# Mutants of a nanobody against a glutaredoxin-like protein

A proline in a target loop lay under two of the nanobody's phenylalanine rings, on a surface that mixed leucines with lysines and arginines. The target was a glutaredoxin-like protein from the fungal group leotiomyceta. All structures and binding effects were computed rather than measured, and may be mistaken.

Target sequence: MFRATSRLLKCRITLFTRENCSLCDTAKSVVATVGKTTPFKYQEVNVMEPGQEKWRAVYEFDTPVIHVEKASSGETTSSARKLMHRFKEEEVSRLIEEVERS

Starting nanobody: QVQLVESGGGLVQAGGSLRLSCAASGRTSSIKAMGWFRRAPGKEREFVATILELTGFEFYTDSVKGRFTISRDHAKNTVSLQMNSLRPEDTAVYYCAATRDNSEVDEPEDYDYWGQGTRVTVSA

Predicted starting complex, target first:
């Protein structure tokens, strides 16, 4: 039987990160804190890992970046709604609300 | 490959408590959520509770809210379900489940890995 659209996890957050990145650690903490009250699907992309050359080309010098999309979206793309470098819990929450409405 | 082993089931009188535990082993770093389902005699498996790995956000089916608490112990790689104020309708086989990639967490098909189940019987 085909599944109805998700009612519990409406958004997906993708964190683009790299090793030895203190801002990335802070961003992960911000995202995790938001998720204590607003649930979402979550994934990470280490832009420096083998196989991530597309994202390295786009974000190598910009990590951390988060993409916020509907959980039903296909693979994330560079056109996704995003926050970069430094961002706060309220900015992440606001972006989630905007994506959920769209 | 992930293996899940439940424990803590048994017979308890209505109003009593039990604590279920689920030990995960294998390639557990890919797990995004872990939870509990139950199957009462003659019924299909139903969602009980789930906890998200990154955030610790907890979901509960309505009939257990306020009575059951899911928790995660990262050091022991376990998930637990504290069941208080038990009722005869909580009688079921309880299954631990885990998923690597979830858009949803409240249906059996959302989960990749399952334990063998542990029986809980709540007598009147």
């Amino acid at each position: 039987m085909f599944r109805a659209t998700s009612r519990l996890l409406k958004c997906r957050i993708t964190l683009f990160t790299r090793e030895n990145c203190s801002l990335c650690d802070t961003a992960k903490s911000v995202v995790a804190t938001v998720g204590k009250t607003t649930p979402f699907k979550y994934q990470e992309v280490n832009v420096m890992e083998p196989g991530q050359e597309k994202w390295r080309a786009v974000y190598e010098f910009d990590t951390p970046v988060i993409h916020v999309e509907k959980a039903s979206s296909g693979e994330t793309t560079s056109s996704a709604r995003k926050l970069m470098h430094r961002f706060k819990e309220e900015e992440v929450s606001r972006l989630i609300e905007e994506v959920e409405r769209s | 490959q992930v293996q899940l082993v439940e424990s803590g089931g048994g017979l308890v009188q209505a109003g009593g408590s039990l604590r279920l535990s689920c030990a995960a082993s294998g390639r557990t770093s890919s797990i995004k959520a872990m939870g509990w389902f139950r199957r009462a005699p003659g019924k299909e498996r139903e969602f009980v509770a789930t906890i998200l790995e990154l955030t610790g956000f907890e979901f509960y089916t309505d009939s257990v809210k306020g009575r059951f608490t899911i928790s995660r112990d990262h050091a022991k790689n376990t998930v637990s379900l504290q069941m208080n104020s038990l009722r005869p309708e909580d009688t079921a086989v309880y299954y631990c489940a885990a998923t690597r990639d979830n858009s949803e967490v409240d249906e059996p098909e959302d989960y990749d890995y399952w334990g063998q189940g542990t029986r809980v019987t709540v007598s009147a």

Residues were numbered sequentially along each chain, with no antibody scheme. Initially, the binder's CDR2 loop covered a target helix and the stretch around Pro39, reaching Leu8 and Leu9. Acidic residues in CDR3 paired with the target's Arg3 and Lys41. Each mutation was made in the best binder so far, called the template.

## Glutamate in place of Phe57

Glutamate in place of Phe57 was evaluated, and the mutant was predicted to bind far more weakly than the template. The CDR2 ring had rested on the target's Lys36, Thr37 and Pro39, whereas the mutant had no reliable placement. A carboxylate probably made a poor substitute for that flat, nonpolar face, even with a lysine nearby.

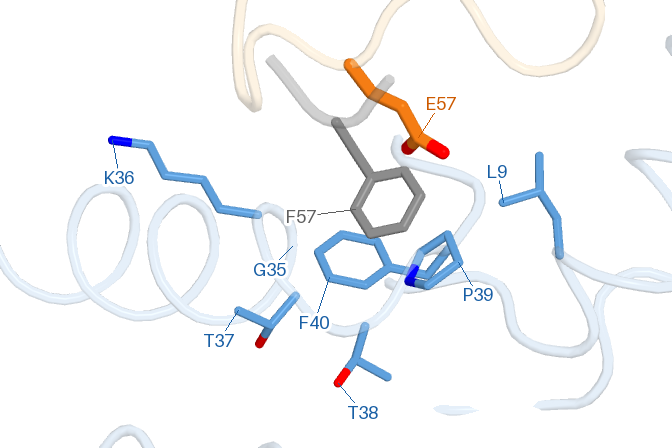
Glutamate (orange) in place of Phe57 (gray), with target residues including Lys36, Thr37 and Pro39 in blue. These views use one predicted model apiece and draw its polar contacts as dashes; the text goes by what most predictions agree on, which may be fewer bonds.

## Leucine in place of Asn102

With leucine in place of Asn102, predicted affinity rose sharply over the template's. The CDR3 asparagine had only grazed the target's Leu9 and Lys41, while leucine settled against Leu9. The binder's Glu104 gained packing on target Leu8 and a hydrogen bond to the Leu9 backbone, and binder Lys32 bonded to the backbone of target Tyr42. The benefit may have come from better seating of the loop as a whole. This mutant became the template.

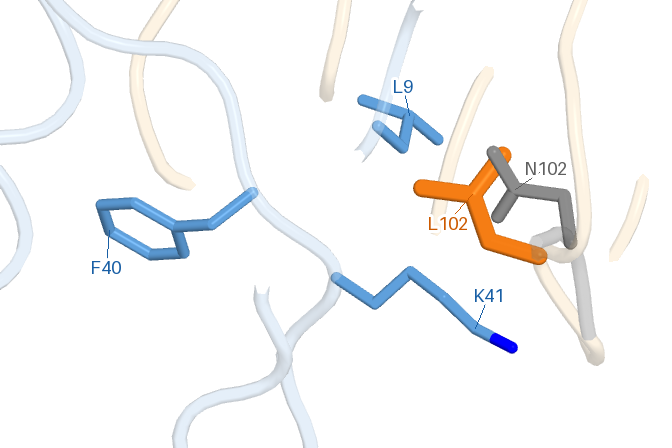
Leucine in place of Asn102, beside target Leu9, Phe40 and Lys41.

## Lysine in place of Leu52

Carrying lysine in place of Leu52, the binder was expected to fall far short of the template. This CDR2 leucine had made only glancing contact with the target's Leu9, Pro39 and Phe40, yet the mutant could not be positioned with confidence. Those neighbours were nonpolar, so a charge there may have lost water without finding a partner.

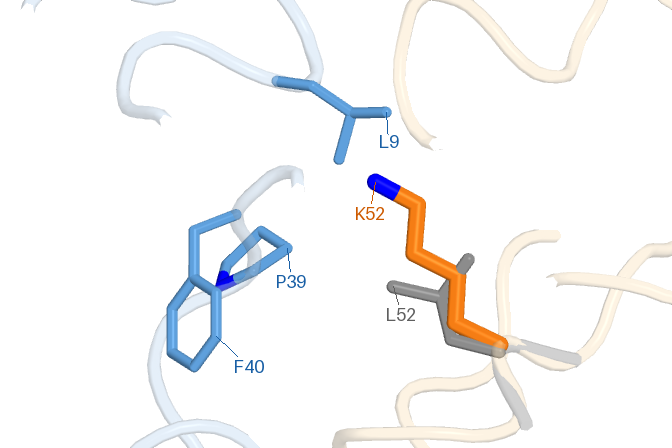
Lysine in place of Leu52, overlaid on the template's pose near target Leu9, Pro39 and Phe40.

## Alanine in place of Phe59

For alanine in place of Phe59, the computed verdict was an impaired binder. The CDR2 ring had spanned the target's Leu8, Leu9 and Pro39, and alanine scarcely reached Leu8. Binder Phe57 picked up contact with that leucine while binder Asp106 lost it. A methyl group was probably too small to cover this hydrophobic patch.

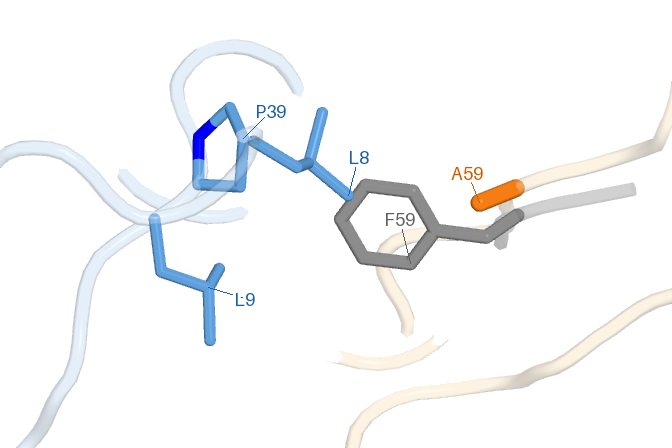
Alanine in place of Phe59, with target Leu8, Leu9 and Pro39.

## Leucine in place of Glu104

Leucine in place of Glu104 gave a mutant predicted to bind more weakly than the template. The CDR3 glutamate had lain along the target's Arg3, Ser6, Arg7 and Leu8, hydrogen bonding to the backbone of Leu8 and Leu9. Leucine kept only the Leu8 packing, and among other rearrangements, binder Lys65 came close to the similarly charged target Arg7. The lost hydrogen bonds, which a leucine side chain cannot form, were a likely cause.

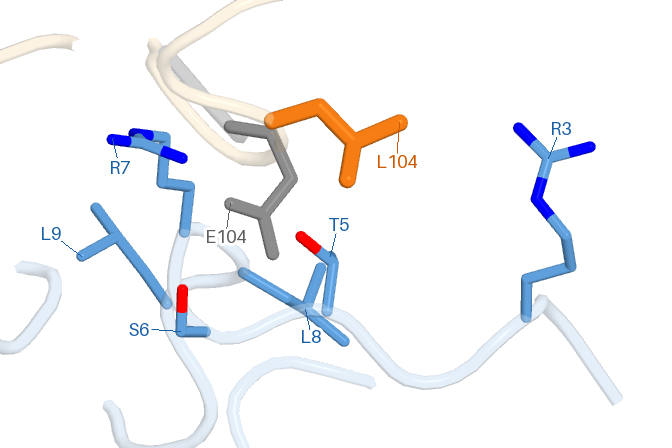
Leucine in place of Glu104, alongside target Arg3, Ser6, Arg7, Leu8 and Leu9.

## Tryptophan in place of Phe57

Modelled affinity dropped steeply from the template's with tryptophan in place of Phe57. Phenylalanine had fitted against the target's Lys36, Thr37 and Pro39, but no dependable complex emerged for the mutant. Being aromatic was apparently not enough, and the larger indole may have been too bulky for the space.

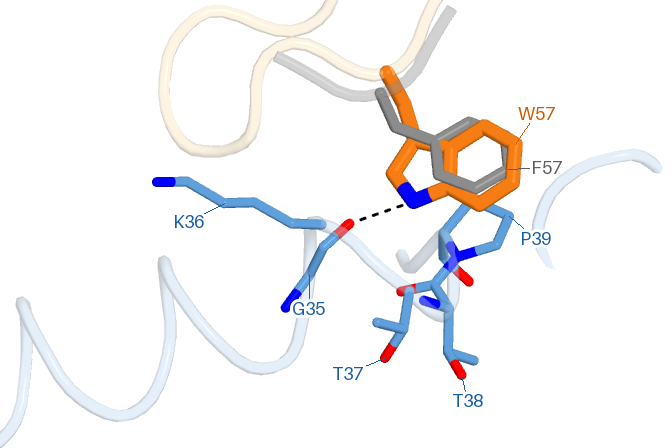
Tryptophan in place of Phe57, with the target stretch from Gly35 to Pro39.

## Valine in place of Thr55

With valine in place of Thr55, the binder was expected to underperform the template by a wide margin. The CDR2 threonine had touched the target's Ala32, Gly35 and Phe40 and hydrogen bonded to the Gly35 backbone. Valine still met Gly35 and Phe40 but made no such bond, and binder Leu54 came away from target Lys28 and Ala32. Since valine is close to threonine in shape, the result pointed to the hydroxyl as an anchor on the helix.

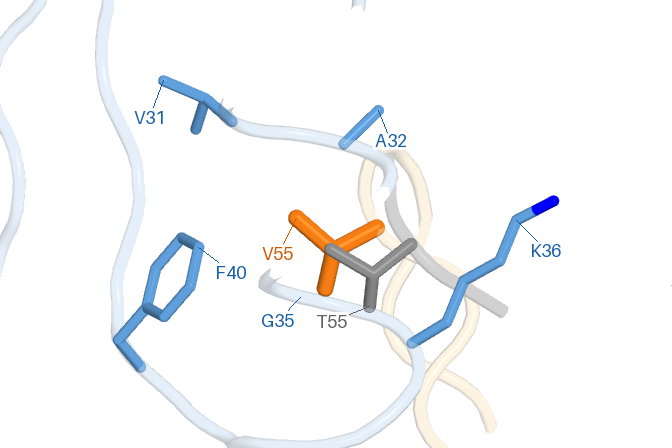
Valine in place of Thr55, near target Ala32, Gly35 and Phe40.

## Aspartate in place of Leu54

The prediction for aspartate in place of Leu54 was a poorer binder than the template. The CDR2 leucine had leaned on the target's Lys28, Ala32 and Tyr42, of which aspartate retained only Tyr42. The binder shifted, gaining a salt bridge from its Asp101 to target Lys41 but losing the bond from its Thr55 to target Gly35. A short, charged side chain seemed unable to hold CDR2 against the helix.

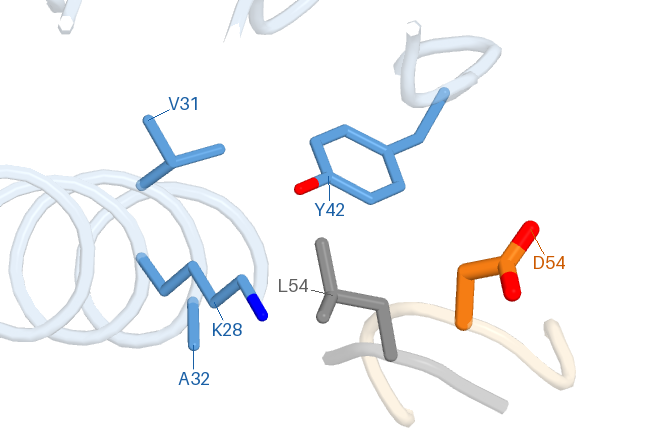
Aspartate in place of Leu54, with target Lys28, Val31, Ala32 and Tyr42.

## Tryptophan in place of Asp106

Tryptophan in place of Asp106 was evaluated, and computed binding was much weaker than the template's. The CDR3 aspartate had formed a salt bridge with the target's Arg3 and touched Leu8. The mutant's placement was too uncertain to show whether the lost charge or the added bulk mattered more.

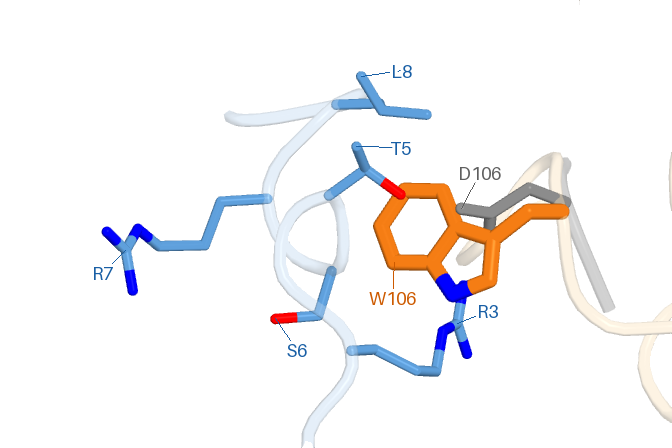
Tryptophan in place of Asp106, overlaid on the template's pose beside target Arg3, Arg7 and Leu8.

## Arginine in place of Leu52

With arginine in place of Leu52, predicted affinity fell far below the template's. Leucine had sat at the fringe of the target's Leu9, Pro39 and Phe40, and arginine, like lysine, left no trustworthy binding geometry. Together the two mutants suggested that this position could not accommodate a long, positive side chain, however light its original contacts.

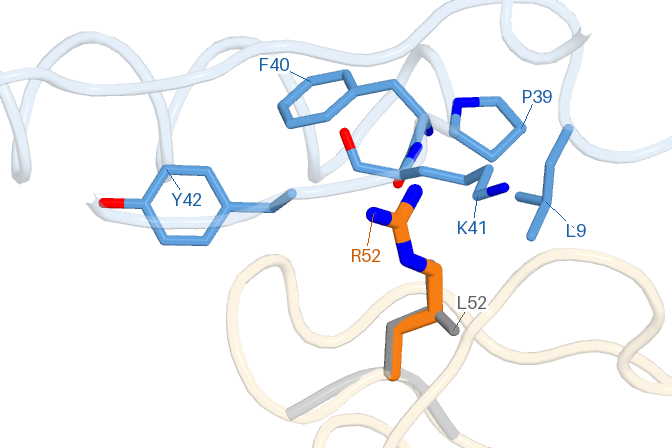
Arginine in place of Leu52, overlaid on the template's pose near target Leu9, Pro39 and Phe40.

## Alanine in place of Lys32

A binder with alanine in place of Lys32 was expected to track the template closely. The CDR1 lysine had donated a hydrogen bond to the backbone of target Tyr42. Alanine made no lasting contact, though binder Val105 now reached target Leu8. The bond appeared to be dispensable or easily offset, and the template kept its lysine.

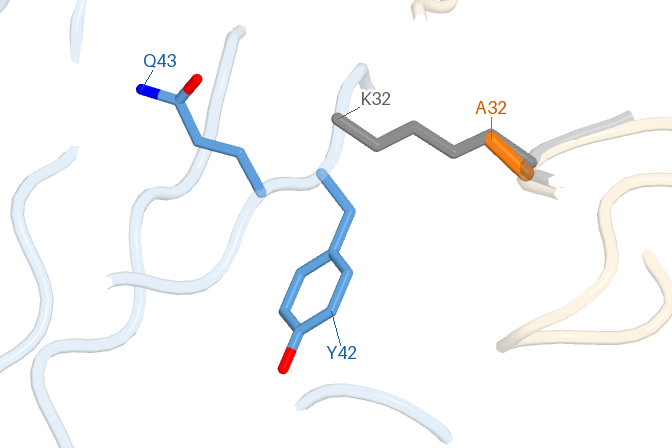
Alanine in place of the binder's Lys32, opposite target Tyr42 and Gln43.

## Aspartate in place of Ser103

For aspartate in place of Ser103, the computed verdict was an improved binder. The CDR3 serine had only brushed the target's Leu9 and Lys41, whereas aspartate formed salt bridges to both Arg7 and Lys41. Binder Glu104 also paired with Arg7, although binder Lys32 lost its bond to target Tyr42. Placing a negative charge between two positive side chains probably explained the gain. The mutation joined Leu102 in the template.

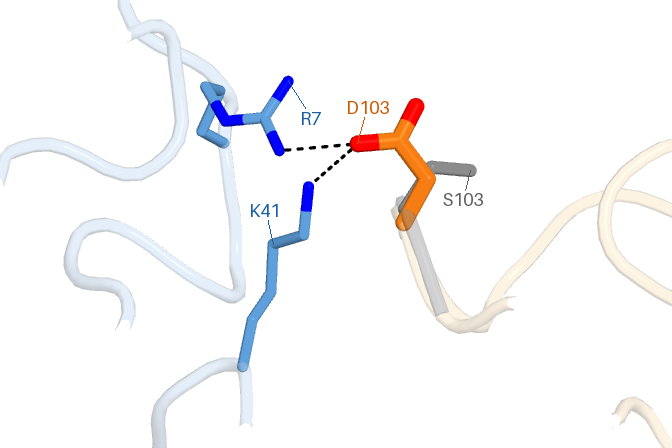
Aspartate in place of Ser103, with target Arg7 and Lys41.

## Aspartate in place of Leu102

Aspartate in place of Leu102 gave a mutant predicted to bind about as strongly as the template. Leucine's contact with target Leu9 gave way to packing on Lys41 and a hydrogen bond to the Tyr42 backbone, which binder Lys32 also engaged again. Polar contacts seemed to compensate for the nonpolar one, so this position did not strictly require a hydrophobic residue. Leucine was retained.

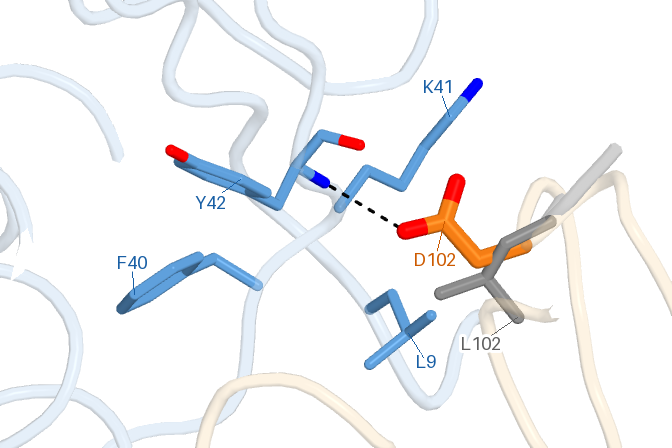
Aspartate in place of Leu102, near target Leu9, Lys41 and Tyr42.

## Phenylalanine in place of Leu54

Modelled affinity increased over the template's with phenylalanine in place of Leu54. The ring preserved leucine's contacts with the target's Lys28, Ala32 and Tyr42 and added Val31. Binder Leu102 gained a backbone hydrogen bond to target Lys41, while binder Thr55 lost touch with Ala32. The larger nonpolar side chain plausibly filled more of the space between helix and strand. This mutant became the template.

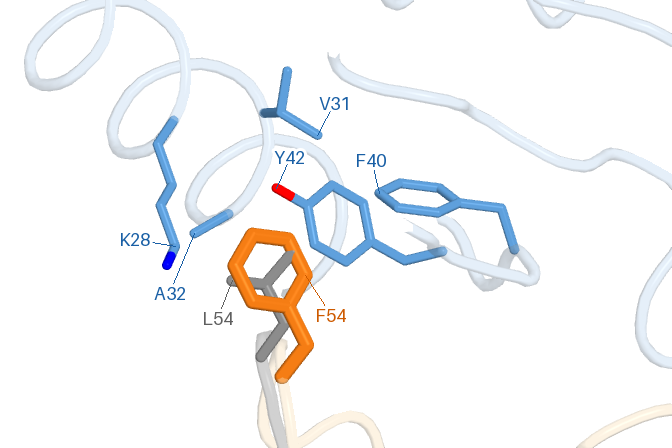
Phenylalanine in place of Leu54, with target Lys28, Val31, Ala32 and Tyr42.

## Tyrosine in place of Phe57

With tyrosine in place of Phe57, the binder was expected to keep pace with the template. Both rings covered the target's Lys36, Thr37, Thr38 and Pro39, although the mutant lacked the backbone bond between binder Leu102 and target Lys41. The shared six-membered ring appeared to supply the fit, with no evident benefit from the hydroxyl. Phenylalanine stayed.

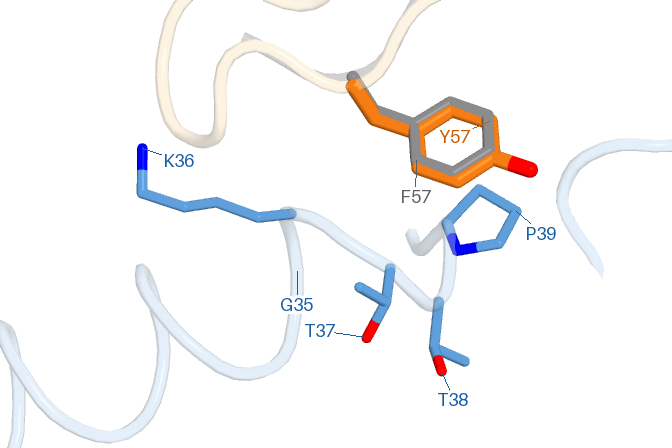
Tyrosine in place of Phe57, beside target Lys36, Thr37, Thr38 and Pro39.

## Aspartate in place of Glu104

The prediction for aspartate in place of Glu104 was an equivalent binder. The shorter acid kept the hydrogen bonds to the backbone of target Leu8 and Leu9, but gave up the Arg7 salt bridge and the Arg3 contact. Binder Glu107 and Asp110 also parted from Arg3, while binder Val105 gained both leucines. Set beside the leucine mutant at this position, the result suggested that bonding to the backbone mattered more than reach. Glutamate was kept.

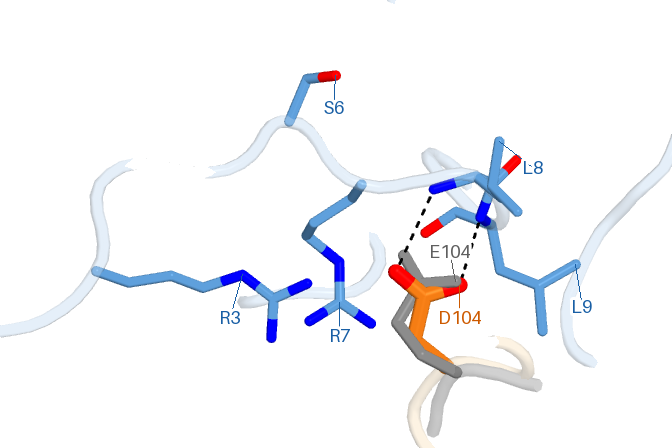
Aspartate in place of Glu104, alongside target Arg3, Arg7, Leu8 and Leu9.

## Tyrosine in place of Phe59

Tyrosine in place of Phe59 was evaluated, and computed binding roughly matched the template's. Tyrosine stayed on target Leu8 but lost Leu9 and Pro39. Binder Phe57 traded target Lys36 and Thr38 for Leu8, and binder Leu102 lost its bond to target Lys41. The contacts did not explain why these losses cost so little. The template was unchanged.

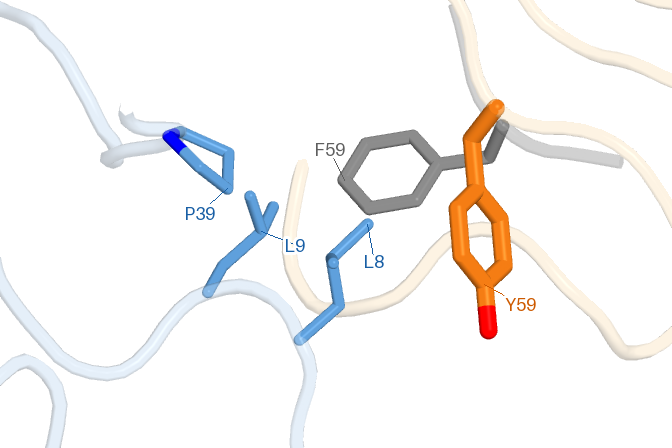
Tyrosine in place of Phe59, with target Leu8, Leu9 and Pro39.

## Methionine in place of Phe57

With methionine in place of Phe57, predicted affinity decreased relative to the template. Methionine still lay on the target's Thr37, Thr38 and Pro39 but no longer met Lys36. A flexible nonpolar chain probably reproduced only part of the packing offered by a rigid ring, and the mutation was not kept.

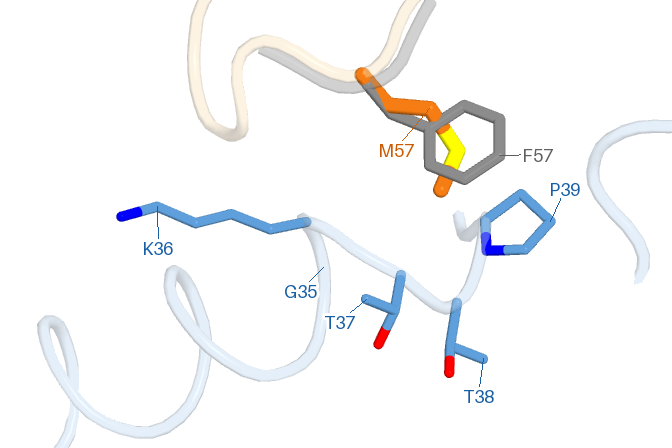
Methionine in place of Phe57, beside target Lys36, Thr37, Thr38 and Pro39.

## The resulting design

The best design carried leucine in place of Asn102, aspartate in place of Ser103 and phenylalanine in place of Leu54. It was predicted to bind far better than the starting nanobody, and its interface was modelled with confidence.

Final sequence: QVQLVESGGGLVQAGGSLRLSCAASGRTSSIKAMGWFRRAPGKEREFVATILEFTGFEFYTDSVKGRFTISRDHAKNTVSLQMNSLRPEDTAVYYCAATRDLDEVDEPEDYDYWGQGTRVTVSA

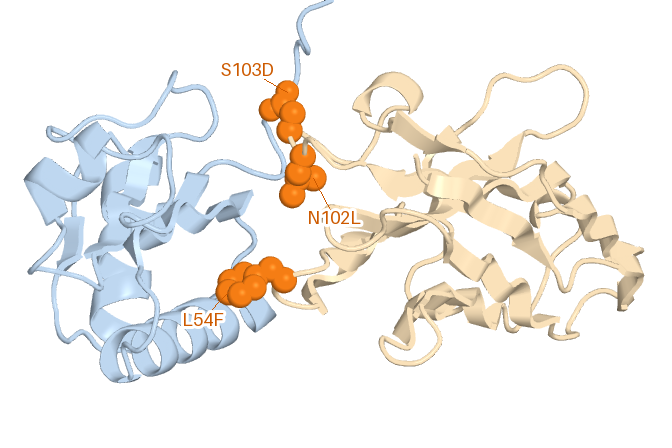
The whole final complex, with the target in pale blue, the binder in pale orange and its Phe54, Leu102 and Asp103 side chains as orange spheres.

## What this target wanted from a binder

In CDR2, the predictions favored nonpolar side chains of suitable size around a polar anchor. Phenylalanine at binder position 54 suited the space between the target helix and Tyr42, while threonine at 55 supplied a hydroxyl for the backbone of target Gly35. Phenylalanine or tyrosine served at 57, against target Pro39, and at 59, against target Leu8.

In CDR3, they favored acidic side chains facing the target's basic residues and exposed backbone. That meant aspartate at binder position 103 between target Arg7 and Lys41, either acid at 104 for the backbone of target Leu8 and Leu9, and aspartate at 106 beside target Arg3. At 102, leucine was much preferred to asparagine, and aspartate did as well as leucine with Asp103 present. The binder's Lys32 side chain was not needed.

The predictions argued most strongly against lysine or arginine at binder position 52, loss of the hydroxyl at 55, glutamate or tryptophan at 57, and tryptophan at 106. Smaller but clear penalties came with aspartate at 54, methionine at 57, alanine at 59 and leucine at 104.